User: My starting design is a minibinder against a glutaredoxin domain-containing protein from Saccharomycetales.

Target: MVSAQTTEKVKQLIKTKPVFIASKTYCPYCSATKKTIEQITKEAYVLELDEEADGAEIQEALLELTGQRTVPNVFIGGQHIGGNSDVQVLKSQDKLEEKIKAVL

Starting design: SEEEEDEGLSEEDKEILSREFVRKMARPLRKRAKARGISWKSSDAALKAIIYDMFKDMPDDMSEKLKKRMARRVIRQYRREMRAAQ

Folding the sequences together gives this model.
Amino acid sequence: MVSAQTTEKVKQLIKTKPVFIASKTYCPYCSATKKTIEQITKEAYVLELDEEADGAEIQEALLELTGQRTVPNVFIGGQHIGGNSDVQVLKSQDKLEEKIKAVL
Amino acid sequence: SEEEEDEGLSEEDKEILSREFVRKMARPLRKRAKARGISWKSSDAALKAIIYDMFKDMPDDMSEKLKKRMARRVIRQYRREMRAAQ
Repeated sequence: MVSAQTTEKVKQLIKTKPVFIASKTYCPYCSATKKTIEQITKEAYVLELDEEADGAEIQEALLELTGQRTVPNVFIGGQHIGGNSDVQVLKSQDKLEEKIKAVL
Repeated sequence: SEEEEDEGLSEEDKEILSREFVRKMARPLRKRAKARGISWKSSDAALKAIIYDMFKDMPDDMSEKLKKRMARRVIRQYRREMRAAQ
């Protein structure tokens, strides 16, 4: 069960960070997403869940809020984008850069 | 051989199987094995189970073929590191 404090923490990250990425350091799909977004901005907020004491609870909160447990879990301007495949689709459509820059 | 196993994989899948990511997964395998009391000399099946739990946090569309190859390479890397640490 996820605490109300953790759920509110996650909601504030989603709301206040122009680009928010829930990540795990060992996940190659997270590395791919970070690399793609770094080509556009150095200001993404990356939370490495495997390095956080409350990382498992944060991951459960993200699941409850979005329906997605997996990493990377990506938000742009408060909008749930999804994972690496969703980011790469936006990039392939030439929409990723404009979406990020609209909220920086 | 690893070259034959890589046959037919996408360039993205080959990047995932790179030495960089194999090494990155060996570290949490070590931590999780220690927490569970599982020796680095344990069966491949015991170590694979730990790695498959790690895969549950990754995209659902990772193929079983890719999972098996990654797990084999991670176990080999992990055991290499543990032997070197003796």

How does it sit on the target?

Expert: All structures and binding changes here are computed predictions, not measurements. The binder gathers around target Y26, P28 and Y29. Binder K24, M25, P28 and M54 surround target Y26, while binder M58 spans target Y26 through Y29. Binder I16 lies against target P28 and Y29, binder F21 against target P28 and S31, and binder P59 and M62 against target Y29.

Binder D57 forms a salt bridge with target K24, hydrogen bonds with target Y26 and Q59, and a backbone hydrogen bond with target V71. Binder R32 sits near the like charge of target K24.

User: Does the binder mutant I16V+K24F improve on the start?

Expert: No, predicted binding declines sharply, so the start stays. The shorter V16 still meets target P28 and Y29, and F24 rests on target Y26 as the lysine did. These similar contacts do not explain the loss, and neither mutation can be singled out.

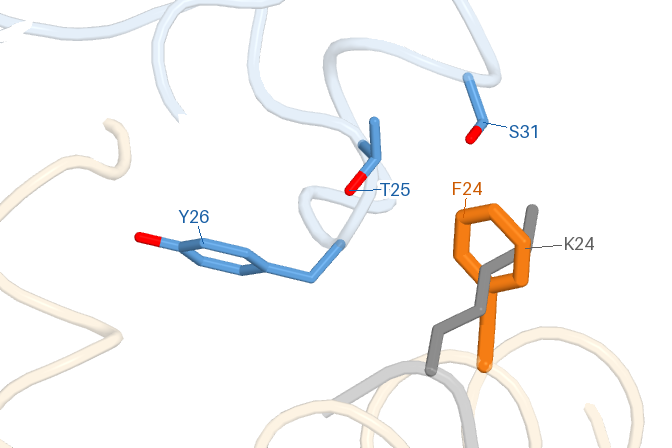
K24F, with the old side chain in gray, the new one in orange, and target T25, Y26 and S31 in blue. These views use one predicted model apiece and draw its polar contacts as dashes; the text follows the consensus of the predictions, so the two can differ.

User: Is binder P28A tolerated without loss of affinity?

Expert: Yes, predicted affinity even improves, making this the best design so far. Both residues contact target Y26. The position lies in binder helix 3, so alanine may help by supplying the backbone NH that proline lacks for helical hydrogen bonding.

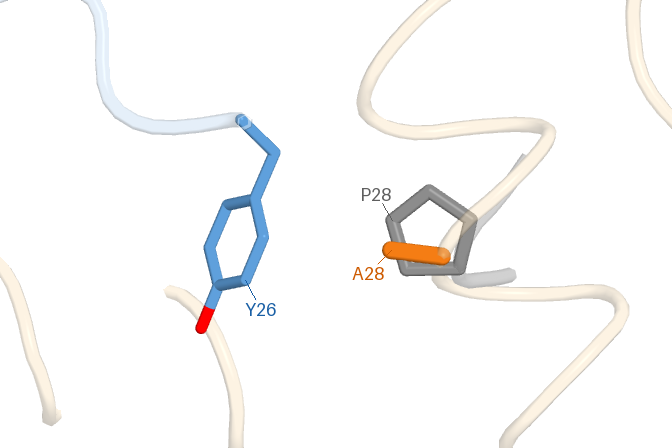
Binder P28A beside target Y26.

User: Does I16Y compromise recognition of the target?

Expert: Yes, modelled recognition suffers badly, and I16 stays. In helix 2, tyrosine keeps the contacts with target P28 and Y29, and binder D61 gains a hydrogen bond to target Y29. The new hydroxyl may be poorly suited to this largely nonpolar patch.

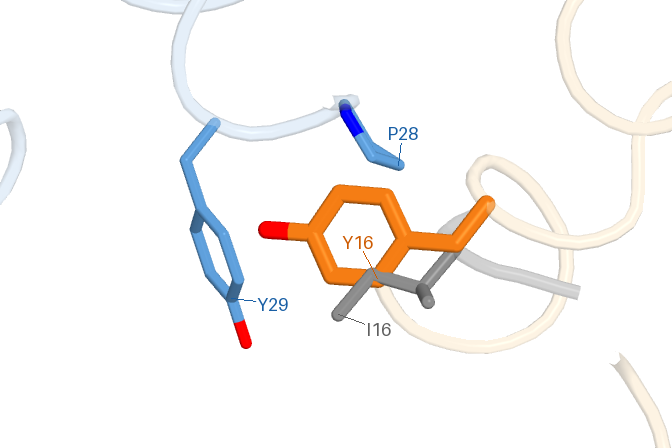
I16Y with target P28 and Y29.

User: Does D60S bind better than the best design so far?

Expert: No, predicted binding is on a par, so D60 remains. Neither residue makes a lasting target contact from this loop, which may be why removing the charge matters little.

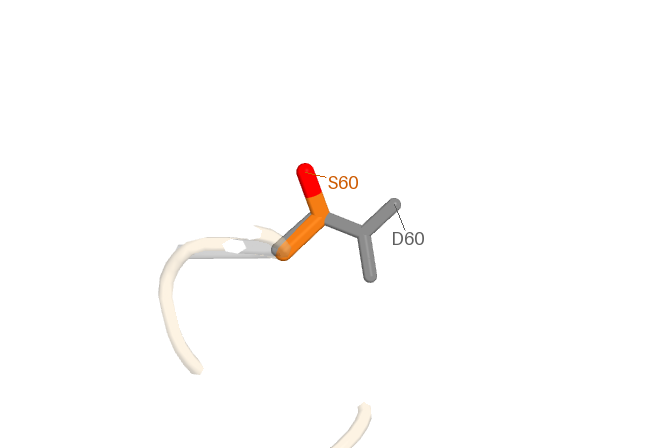
D60S, with no target residue close enough to draw.

User: Can the binder take A28Y+D57L without losing affinity?

Expert: No, predicted affinity falls steeply, and both are dropped. In helix 4, L57 keeps the backbone bond to target V71 and touches target Q59 and R69, but loses aspartate's salt bridges to target K24 and R69 and hydrogen bonds to target Y26 and Q59. Binder Y28 reaches target D50 as well as Y26, binder M58 loses target Y29, and binder R32 no longer neighbors target K24. The lost polar network is a plausible cause, though the bulky tyrosine may contribute.

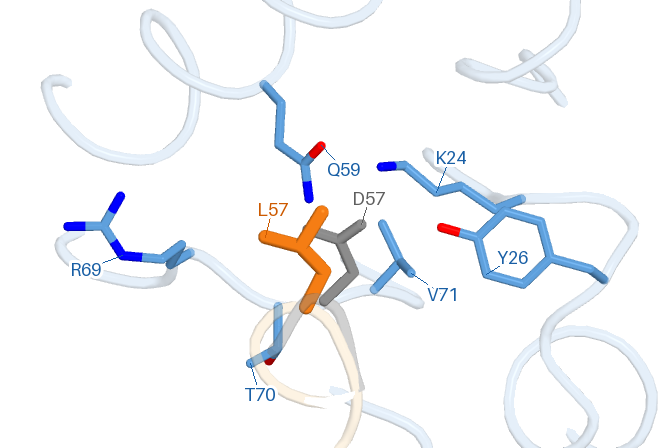
D57L among target K24, Y26, Q59, R69, T70 and V71.

User: Does V22R impair recognition?

Expert: No, predicted recognition improves, and V22R joins P28A in the best design so far. Neither side chain steadily touches the target from helix 3, so contacts offer no explanation. Arginine's greater preference for helices could play a part.

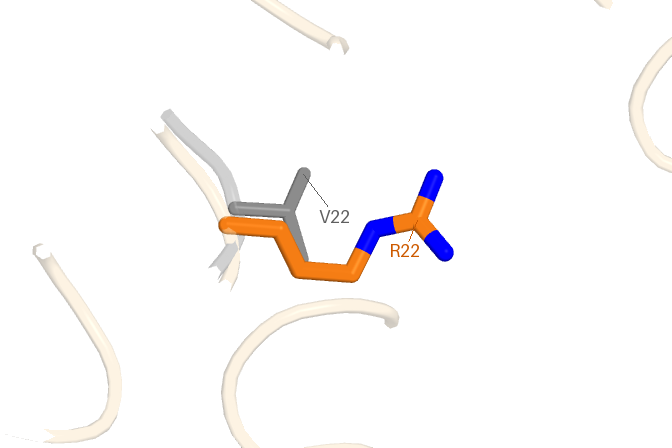
V22R, with no target residue near enough to show.

User: Is binding improved by F21Y+K24R?

Expert: No, computed binding declines, so the pair is set aside. Y21 still meets target P28 and S31 and adds a hydrogen bond to that serine, but loses target C27. R24 stays against target Y26 and hydrogen bonds to target S31 and the target T25 backbone. These new bonds may not repay the cost of taking polar groups out of water.

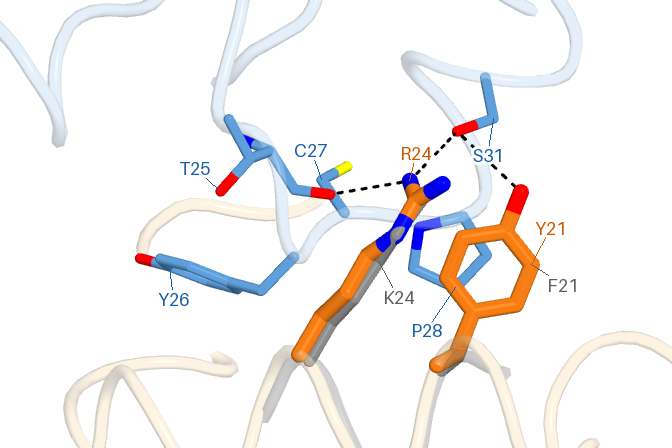
F21Y+K24R with target T25, Y26, C27, P28 and S31.

User: Is affinity preserved with F21L?

Expert: No, predicted affinity drops, and the mutation is not kept. Phenylalanine reaches from helix 3 to target C27, P28 and S31, whereas leucine reaches only target P28. With the rest of the binder unchanged, that reduced coverage may account for the loss.

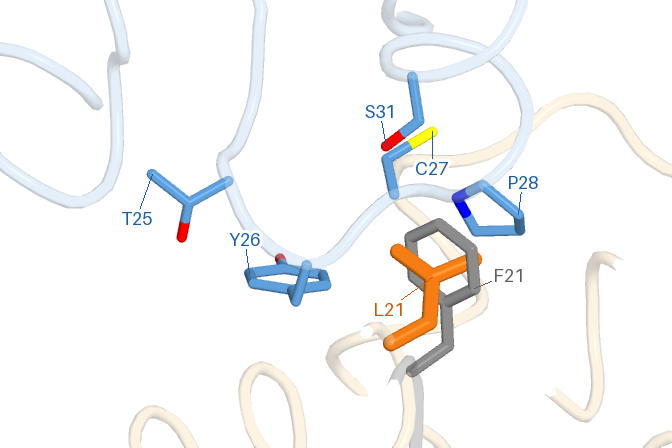
F21L near target T25, Y26, C27, P28 and S31.

User: Does I16M weaken recognition?

Expert: Yes, recognition is predicted to weaken, so I16 stays. Methionine also contacts target P28 and Y29, and binder D61 gains a hydrogen bond to target Y29. A flexible chain may fit these rings less snugly than isoleucine does.

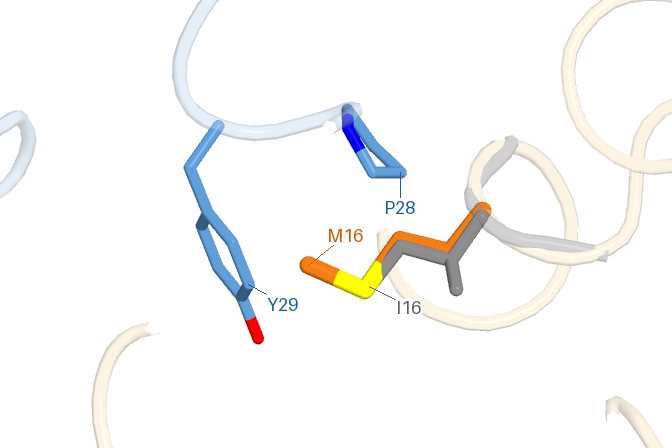
I16M beside target P28 and Y29.

User: Compared with the best design so far, does M54Q+M58R bind better?

Expert: No, predicted binding is far poorer, and neither is kept. M54 in helix 4 normally touches target Y26, and M58 in the following loop covers target Y26, C27, P28 and Y29. The mutant cannot be placed reliably, so its contacts are unknown. Polar replacements may disrupt this hydrophobic packing.

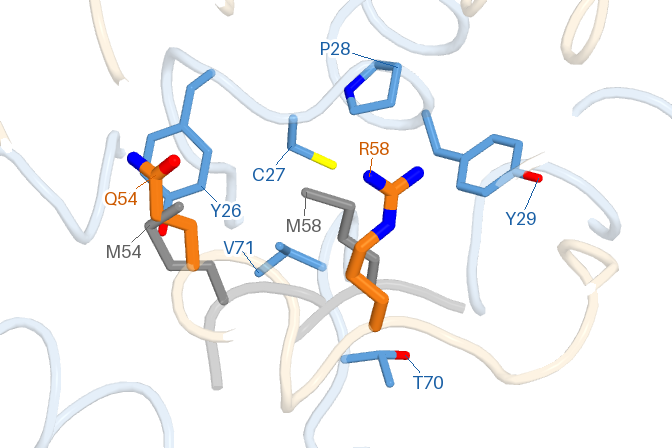
M54Q+M58R with target Y26, C27, P28, Y29, T70 and V71.

User: Is K31R+M58R tolerated?

Expert: No, expected affinity drops greatly, and the pair is discarded. Beforehand, K31 in helix 3 only grazes target D50, while M58 is central to the interface. Afterward, the binding arrangement is again uncertain. Suspicion falls on M58R, which both pairs share, although it is never tested alone.

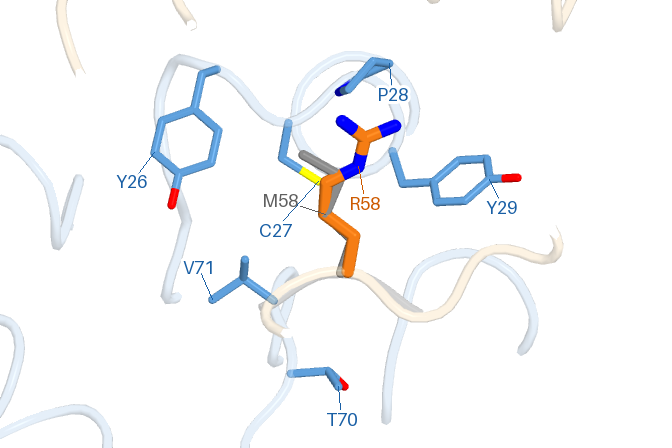
M58R with target Y26, C27, P28, Y29, T70 and V71.

User: Does I16W+R32W compromise recognition?

Expert: Yes, predicted recognition is severely compromised, so neither carries forward. W16 still meets target P28 and Y29, and binder D61 gains a hydrogen bond to target Y29. W32 removes the like charge near target K24, but trades a hydrogen bond to target Y26 for a glancing touch. Either tryptophan's bulk could be responsible.

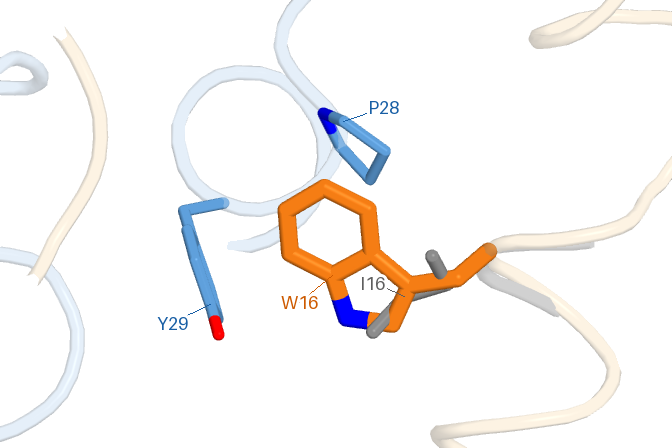
I16W against target P28 and Y29.

User: Does F21N+K24L improve binding?

Expert: Yes, predicted binding improves, and both join the best design so far. N21 keeps target P28 but gives up target C27 and S31. Where lysine lay against target Y26, L24 only brushes target T25, Y26 and S31. These lighter contacts do not explain the gain, and the credit belongs to the pair.

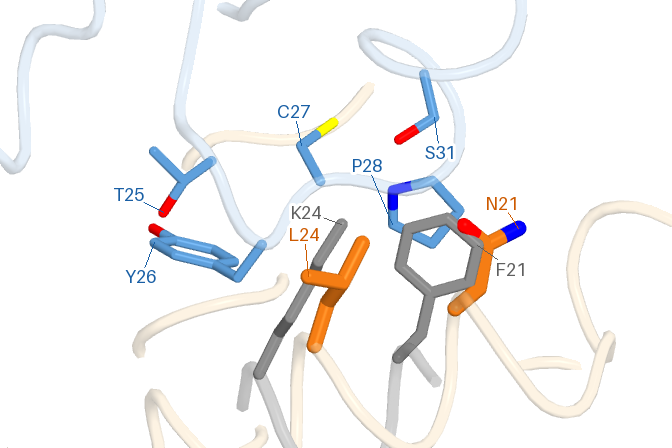
F21N+K24L with target T25, Y26, C27, P28 and S31.

User: Is I16F tolerated without loss of affinity?

Expert: Yes, modelled affinity is about unchanged, and I16 is retained. Phenylalanine covers target P28 and Y29 as isoleucine does. A nonpolar ring apparently fits, though the comparison with tyrosine is imperfect because binder positions 21 and 24 now differ.

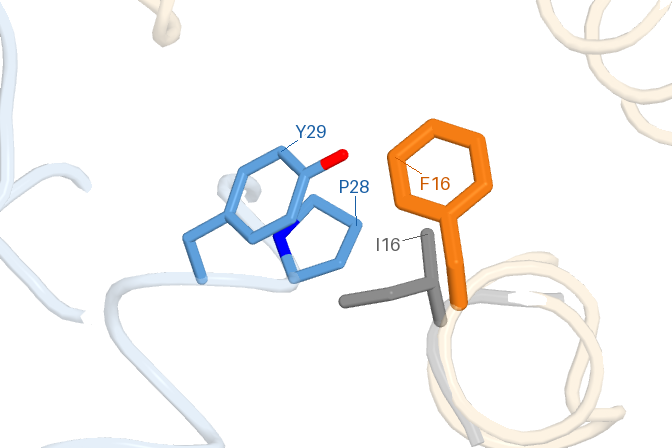
I16F beside target P28 and Y29.

User: Does R32K harm recognition?

Expert: No, predicted recognition is essentially unaffected, and R32 stays. Arginine hydrogen bonds to target Y26 from helix 3, while lysine only skims it. That bond seems dispensable, at least when the positive charge remains.

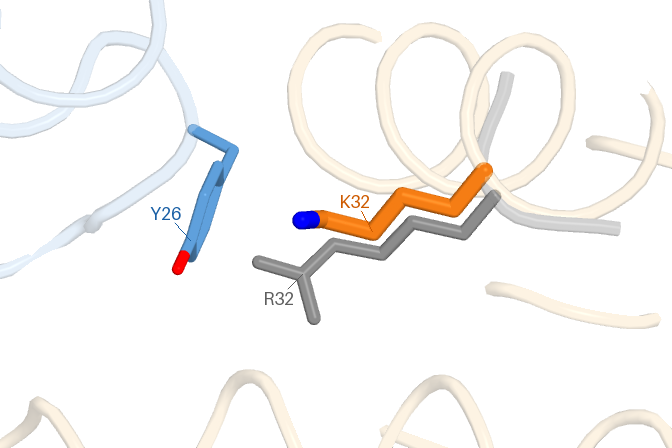
R32K near target Y26.

User: Does I16G bind better than the best design so far?

Expert: No, computed binding declines, so I16 remains. Glycine loses target Y29 and hardly reaches target P28. Binder E12 now rests against target Y29 and A32, and binder D13 hydrogen bonds to target Y29, apparently without making up for the missing side chain. Glycine may also loosen helix 2.

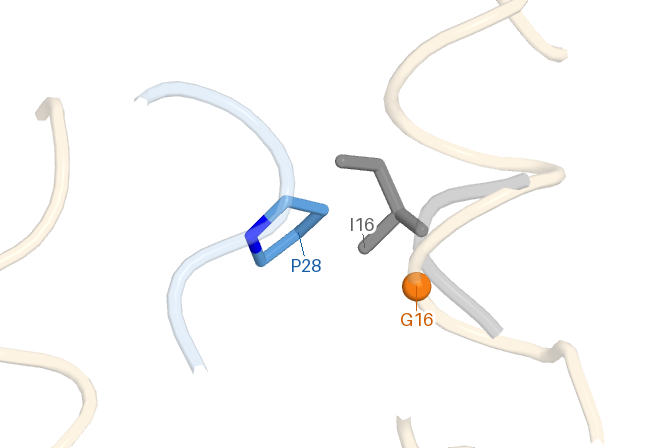
I16G with target P28, the old binder laid onto the new pose.

User: Which design is best overall?

Expert: The one carrying F21N+V22R+K24L+P28A. It is predicted to bind far better than the start, with a confidently modelled interface.

Final design: SEEEEDEGLSEEDKEILSRENRRLMARALRKRAKARGISWKSSDAALKAIIYDMFKDMPDDMSEKLKKRMARRVIRQYRREMRAAQ

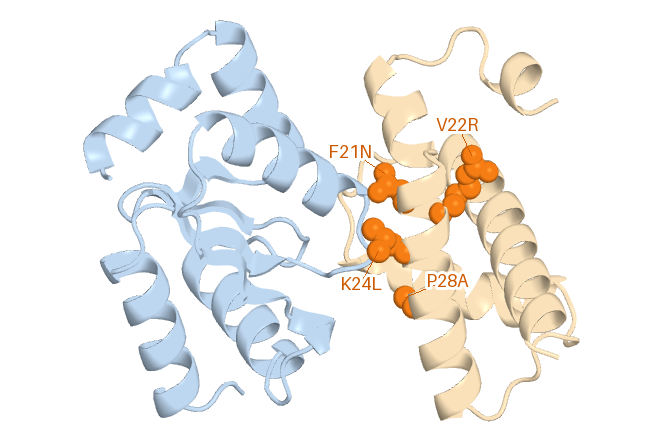
The whole final complex, with the target pale blue, the binder pale orange and side chains that differ from the start as orange spheres.

User: What does this target want from a binder?

Expert: The predictions favor nonpolar packing around target Y26, P28 and Y29, supplied by binder I16, M25, A28, M54, M58, P59 and M62, alongside binder D57's polar links to target K24, Y26 and Q59. On the binder, they favor isoleucine or phenylalanine at 16, alanine over proline at 28, arginine over valine at 22, and asparagine at 21 paired with leucine at 24. Either arginine or lysine serves at 32.

They disfavor glycine, methionine or tyrosine at binder position 16, and F21L alone. On the less direct evidence of paired mutations, they also argue against valine or tryptophan at 16, leucine at 57 and arginine at 58. Extra hydrogen bonds alone are no assurance of better predicted binding.